A nanobody against a four-helix bundle protein from the Bacillus cereus group

Target sequence: MIDVKDPVFISYCESLIDKTYKILPLYEEKNVGLASNIESLVIEVFGLHRVIDKLRLSAEYVTLVSTLKALEIYIKEDVISHREIKREVFKCIGLIKKIREVAMQSGE

Starting nanobody: DVQLQASGGGSVQAGGSLRLSCVASQNVSDLDYTGWYRQVPGSQRERVALIILNVPFYAGSVEGRFTISRDNAKNSIYLQMNNLKPEDSAVYYCRASLGGTYWGQGTQVTVSS

Computed backbone of the complex, before any changes:
């Protein structure tokens, strides 16, 4: 298990924020790869619990994985409005920022 | 392969309550996610509620009125429906995922004004 204080993990959170934010333009353009993109992101983020110590205990992390999975389901079923996907995407970004904030404090 | 058995539908007056139940053939804690959907004739099936990693998600039209839950000891998923409205009338389906998607048979909910 790697400690969350690792500067690589903090920098990685910035990458996750960017990937999560990009869900919105993909949705707006009706990109056929959106569902697969979110699915890959779910797999990536869920896999972090095997590498980062204590991460699976975080309510923010569990909510992040659950919300991304919910987005994947909604997109595959074509049952989410633009307002709803925007709300959930910004919720995910807030969760990643919170996880990053905790990681930076742990490095102290 | 997951088998799902839904029950608990019925007729109620507006403002009333119903509780839907769905019994799964797998341990519900082993499922990837579970949920409830509903369908009015002539429309596509719409999401009502999901549980993913113990986190509930609701359609905006039911948030605050419906509660999804599960009971691992009974291998059951529930939908508590309060303050029912005529627009909640539909056939309700439970759903589970374990590598693939599985549906229960529907249970009818009818809400009269």
């Amino acid at each position: 298990m790697i400690d969350v204080k690792d500067p690589v993990f903090i920098s990685y959170c910035e990458s996750l924020i960017d990937k999560t934010y990009k869900i919105l333009p993909l949705y707006e353009e009706k990109n056929v790869g959106l569902a697969s993109n979110i699915e890959s992101l779910v797999i990536e983020v869920f896999g972090l619990h095997r590498v980062i110590d204590k991460l699976r205990l975080s309510a923010e992390y569990v909510t992040l994985v659950s919300t991304l999975k919910a987005l994947e389901i909604y997109i595959k079923e074509d049952v989410i409005s633009h307002r709803e996907i925007k709300r959930e995407v910004f919720k995910c970004i807030g969760l990643i920022k919170k996880i990053r904030e905790v990681a930076m404090q742990s490095g102290e | 392969d997951v088998q799902l058995q839904a029950s608990g539908g019925g007729s109620v007056q507006a403002g009333g309550s119903l509780r839907l139940s769905c019994v799964a053939s797998q341990n519900v804690s082993d499922l990837d996610y579970t949920g409830w959907y509903r369908q009015v004739p002539g429309s596509q099936r719409e999401r009502v509620a999901l549980i993913i990693l113990n986190v509930p998600f609701y359609a905006g039209s039911v948030e605050g009125r419906f509660t999804i839950s599960r009971d691992n000891a009974k291998n059951s998923i529930y939908l508590q429906m309060n303050n029912l409205k005529p627009e909640d009338s539909a056939v309700y389906y439970c759903r589970a995922s374990l590598g693939g998607t599985y549906w229960g048979q529907g249970t009818q909910v009818t809400v009269s004004s």

The site lay mostly on the target's helices, where hydrophobic residues such as Phe46, Val65, Ala70 and Ile73 mixed with polar ones such as Ser66, Thr67 and Glu77. All structures and binding effects here were computed, and none was measured. Residues are numbered sequentially along each chain, without an antibody numbering scheme. Each trial mutated the incumbent, the best nanobody so far, and was compared with it.

Trial 1 made Y33W in CDR1. The starting design could not be docked reliably, so Tyr33 had no known partner. The mutant was classed as enhancing predicted affinity and became the incumbent. Trp33 rested on target Ile73, and its broader ring probably covered that hydrophobic side chain better.

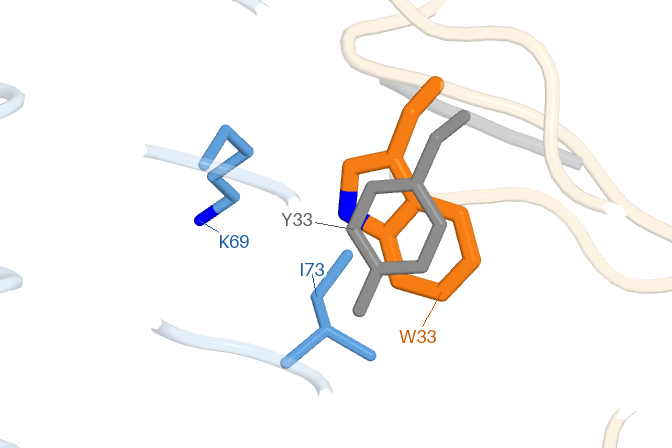
Y33W near target Lys69 and Ile73, with the old side chain gray, the new one orange and target residues blue. Here and below, any dashes link polar atoms that lie close in one sampled model; the text counts only contacts that most of the models share.

Trial 2 made R95T in CDR3, where Arg95 formed a salt bridge with target Glu77. Introduced into this binder, R95T was a large setback for predicted binding. The model no longer settled on a pose, presumably because threonine had neither the charge nor the reach to pair with the glutamate.

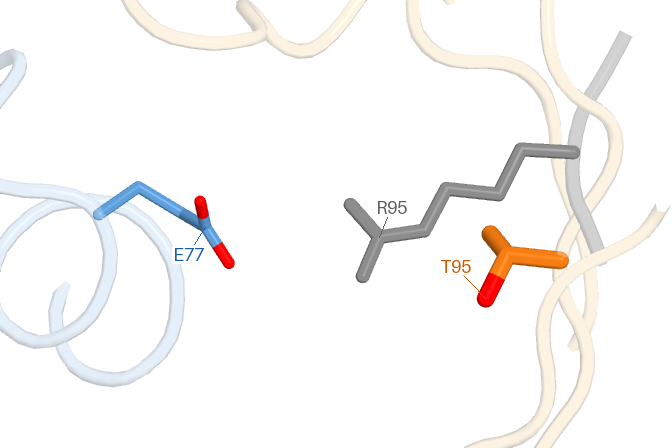
R95T beside target Glu77.

Trial 3 combined L50R/F57L in CDR2. Leu50 touched target Ile73, while Phe57 lay across target Ser66, Thr67 and Ala70. After L50R/F57L, the computed affinity was far lower, and the binding position became uncertain. Adding a charge or removing a ring could each have disturbed the packing, and this trial could not separate them.

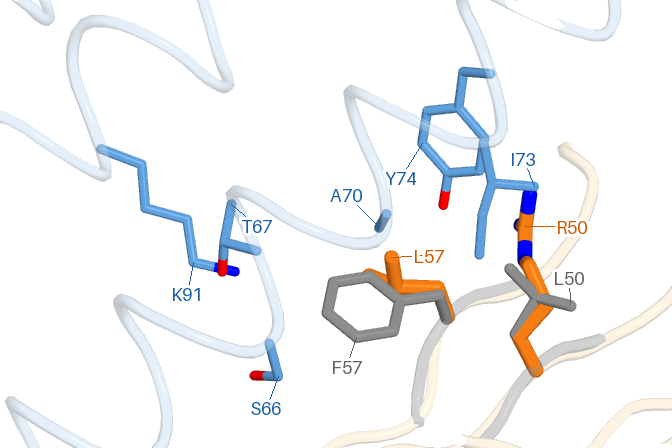
L50R/F57L laid onto the earlier pose, with target Ser66, Thr67, Ala70 and Ile73.

Trial 4 made F57L alone, replacing the ring over target Ser66, Thr67 and Ala70. The prediction classed it as strongly affinity-reducing, again with no dependable pose. A flat ring probably fitted those small side chains better than branched leucine. F57L could therefore account for the previous loss, leaving the effect of L50R unknown.

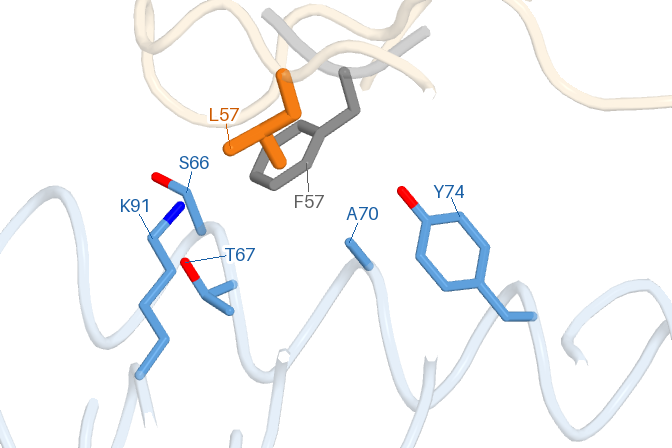
F57L with target Ser66, Thr67 and Ala70.

Trial 5 made I52V in CDR2, where Ile52 nestled against target Ser66, Lys69 and Ala70. The mutation was a severe setback for modelled binding and left the pose unresolved. Valine is only one carbon smaller, which suggests that the side chain had to fill this space closely.

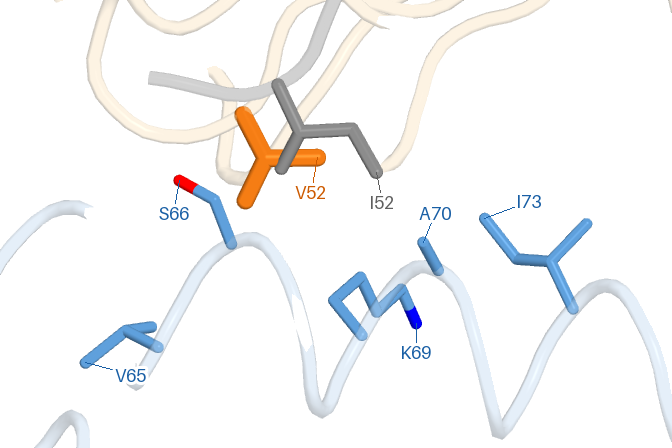
I52V among target Ser66, Lys69 and Ala70.

Trial 6 made S29D in CDR1, where Ser29 had no lasting contact with the target. After S29D, the predicted affinity was higher, and the incumbent now carried Y33W/S29D. Asp29 found no steady partner either, so the contacts did not explain the gain.

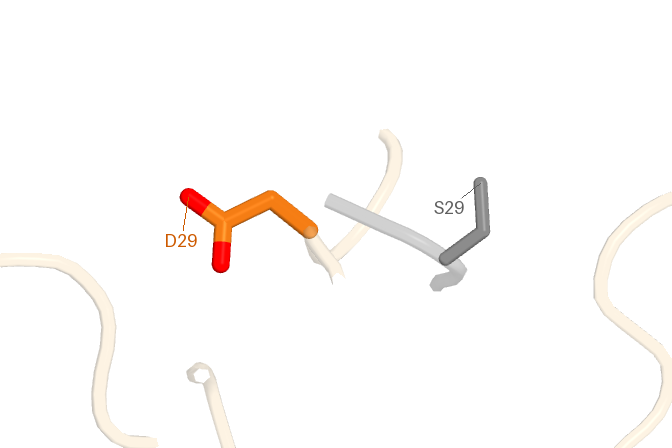
S29D, with the old binder laid onto the new pose and no target residue close enough to draw.

Trial 7 made R95A at the arginine paired with target Glu77. This mutant was classed as sharply reducing computed affinity, and it could not be placed with confidence. Both a polar and a nonpolar replacement had now lost heavily, pointing to the salt bridge as an anchor.

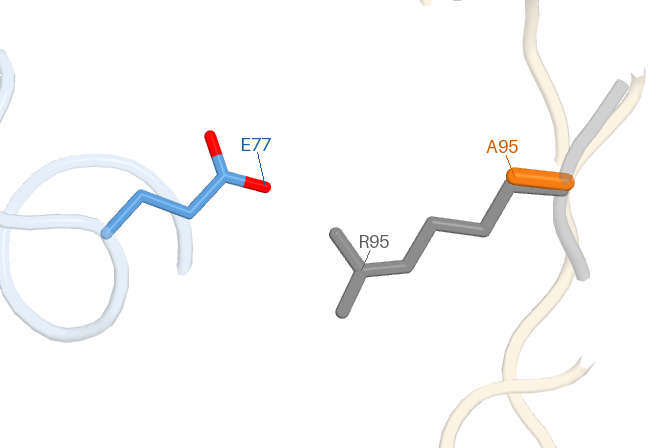
R95A laid onto the earlier pose, beside target Glu77.

Trial 8 made L53F in CDR2, where Leu53 leaned on target Val65. In this binder, L53F was a setback for predicted binding. Phe53 kept Val65 and reached target Ser66, which also gained a hydrogen bond from the backbone of binder Ile52. The added contacts did not explain the loss, though the rigid ring may have fitted less comfortably than leucine.

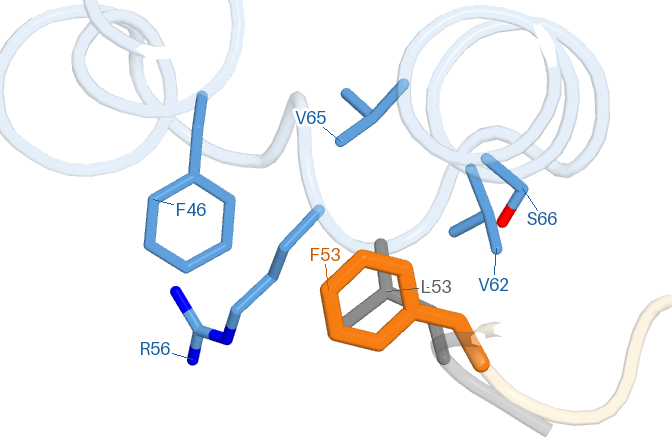
L53F near target Phe46, Val65 and Ser66.

Trial 9 made L31F in CDR1, where Leu31 did not consistently touch the target. After L31F, the modelled affinity was lower. Phe31 made no regular contact either, leaving the cause unclear.

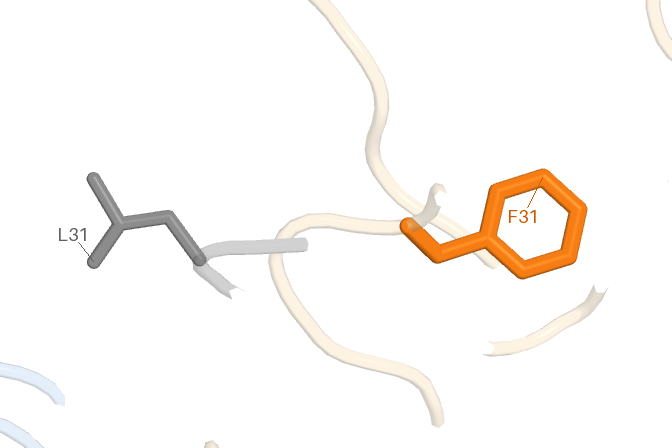
L31F, with the old binder laid onto the new pose and no target residue within drawing range.

Trial 10 made L53K, replacing the leucine against target Val65. It was classed as greatly reducing predicted affinity, and no reliable pose emerged. Lysine probably brought an unwelcome charge to a hydrophobic patch, with like-charged target Arg56 nearby. Together with L53F, this suggested a preference for a nonpolar side chain of moderate size.

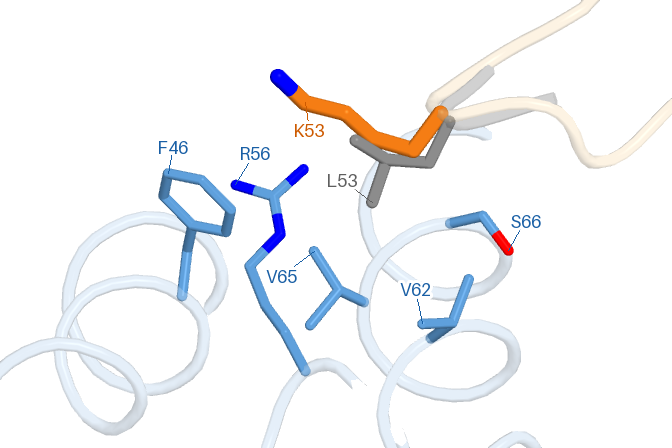
L53K laid onto the earlier pose, near target Phe46, Arg56 and Val65.

Trial 11 made F57H at the ring covering target Ser66, Thr67 and Ala70. Introduced into this binder, F57H was a large improvement for predicted binding, and it joined the incumbent. His57 kept that packing and added a hydrogen bond to Ser66. Elsewhere in the binder, the Ile52 backbone also bonded to Ser66, Leu53 reached the same serine, and Val55 met target Thr63. Histidine probably suited this partly polar surface because it kept the flat shape that leucine lacked while offering nitrogens for hydrogen bonding.

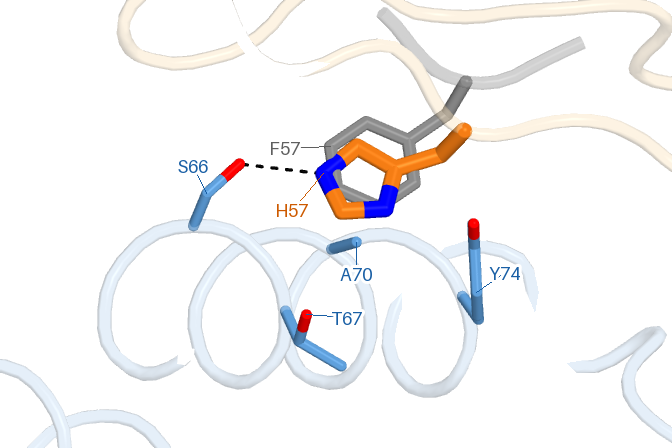
F57H over target Ser66, Thr67 and Ala70.

Trial 12 made I52K. Ile52 packed against target Ser66, Lys69 and Ala70 and bonded to Ser66 through its backbone. After I52K, the computed affinity was much lower, with no trustworthy pose. A flexible, charged chain beside Lys69 was likely a poor substitute for isoleucine's snug hydrophobic fit.

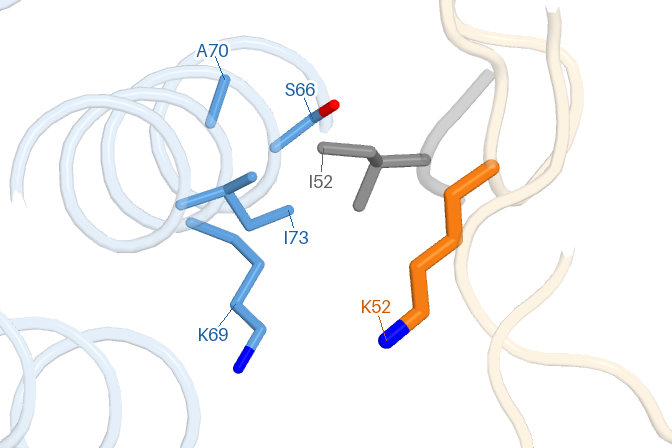
I52K laid onto the earlier pose, among target Ser66, Lys69 and Ala70.

Trial 13 made V55T in CDR2, where Val55 touched target Thr63 and Ser66. The prediction classed this mutant as strongly affinity-reducing. Thr55 kept Ser66 but lost Thr63. Threonine has nearly valine's shape, so the likely cost was a hydroxyl without a partner where a methyl group had been.

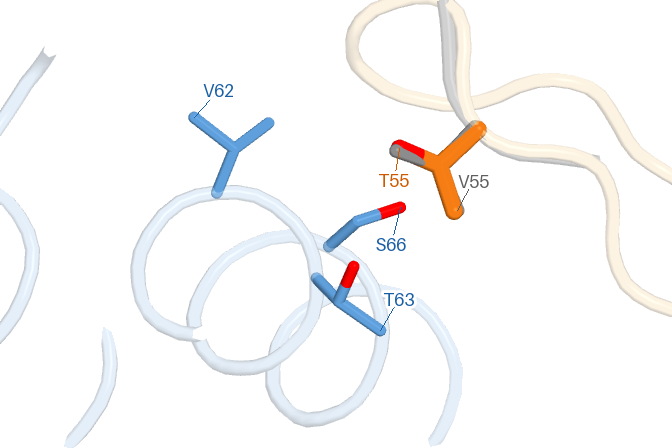
V55T near target Val62, Thr63 and Ser66.

Trial 14 made G100R in CDR3, where Gly100 had no steady target partner. G100R was a roughly neutral change for modelled binding and was not kept. Arg100 also stayed clear of the target, which probably explains why so large a side chain mattered so little.

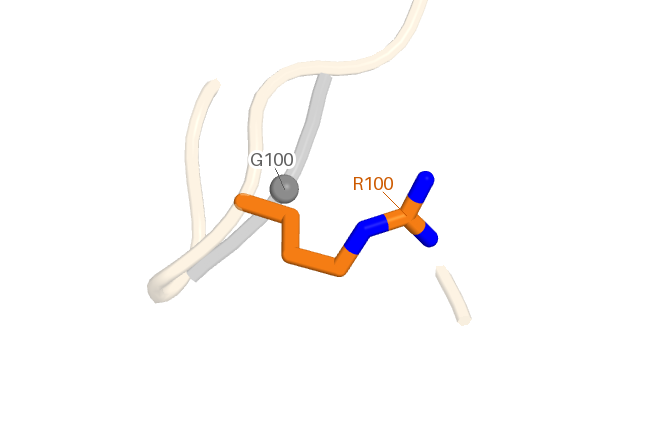
G100R, with no target residue near enough to draw.

Trial 15 made L50Q, at a leucine that by then touched target Ile73 and Tyr74. After L50Q, the predicted affinity was about the same, and the incumbent stayed. Gln50 kept only Tyr74, and binder Ile52 lost its packing on target Ser66. In the binder's framework, Tyr37 shifted its packing from target Glu77 to Val79, and Gln44 formed hydrogen bonds with target Asp78, including its backbone. The gains and losses may have cancelled.

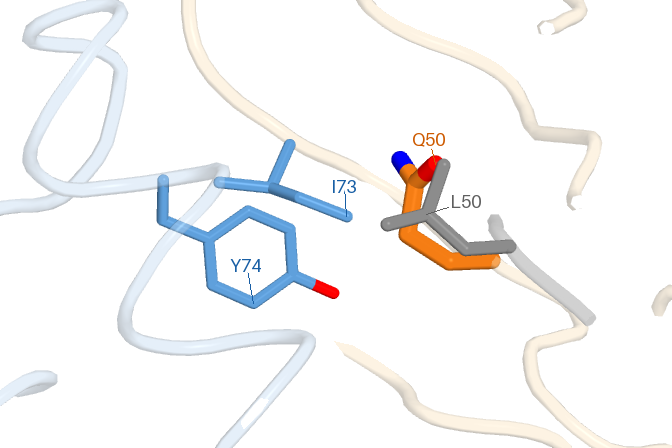
L50Q beside target Ile73 and Tyr74.

Trial 16 combined N54G/S97N, in CDR2 and CDR3 respectively. Neither Asn54 nor Ser97 had a persistent target contact. The double mutant was classed as enhancing predicted affinity and became the incumbent. Neither new residue engaged the target, but binder Asp30 and Leu31 now packed on target Phe46, and Leu31 also reached target Val42. Binder Leu53 lost target Ser66. Glycine may have let the loops settle differently, although neither mutation could be credited alone.

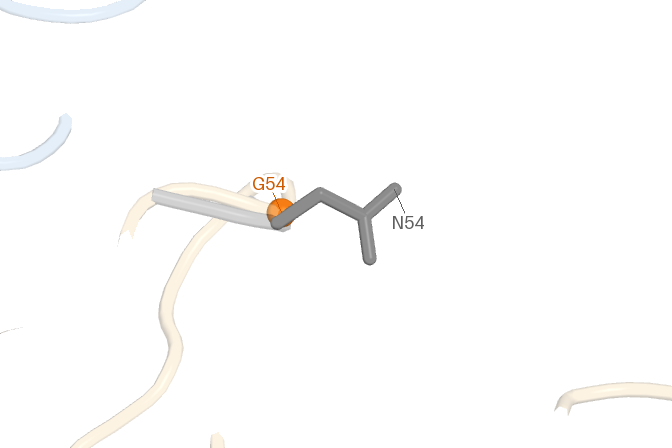
N54G, with no target residue close enough to draw.

The best design overall carried S29D/Y33W/N54G/F57H/S97N. Its predicted binding was far better than that of the start, and its interface was modelled with confidence.

Final nanobody: DVQLQASGGGSVQAGGSLRLSCVASQNVDDLDWTGWYRQVPGSQRERVALIILGVPHYAGSVEGRFTISRDNAKNSIYLQMNNLKPEDSAVYYCRANLGGTYWGQGTQVTVSS

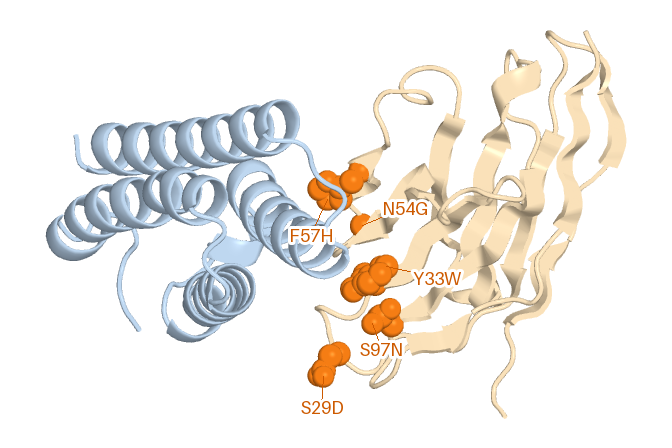
The final complex, with the target pale blue, the binder pale orange and the side chains that differ from the start as orange spheres.

For this target, the predictions favored a closely fitted CDR2 along the helix carrying Ser66. Binder position 57 did best with a flat ring able to hydrogen-bond, as histidine did to that serine. Ile52 supplied hydrophobic bulk against target Ser66, Lys69 and Ala70, along with a backbone hydrogen bond. Positions 53 and 55 preferred aliphatic side chains, with Leu53 on target Phe46 and Val65, and Val55 on target Ser66.

Farther along that helix, the predictions favored the broad ring of binder Trp33 on target Ile73 and the long, positive Arg95 against target Glu77. In the final model, binder Tyr37 also hydrogen-bonded to Glu77, Leu50 touched Ile73, and Arg47 lay on target Tyr74. At the other end of the site, binder Leu31 covered target Val42 and Phe46, and Asp30 formed a salt bridge with target Arg56.

The predictions argued against short, uncharged residues at binder position 95, leucine at 57, valine at 52, lysine at 52 or 53, threonine at 55, and phenylalanine at 31 or 53. Glutamine at 50 and arginine at 100 were tolerated without benefit. Positions with no direct contact were still worth varying, since some of the predicted gains arose there.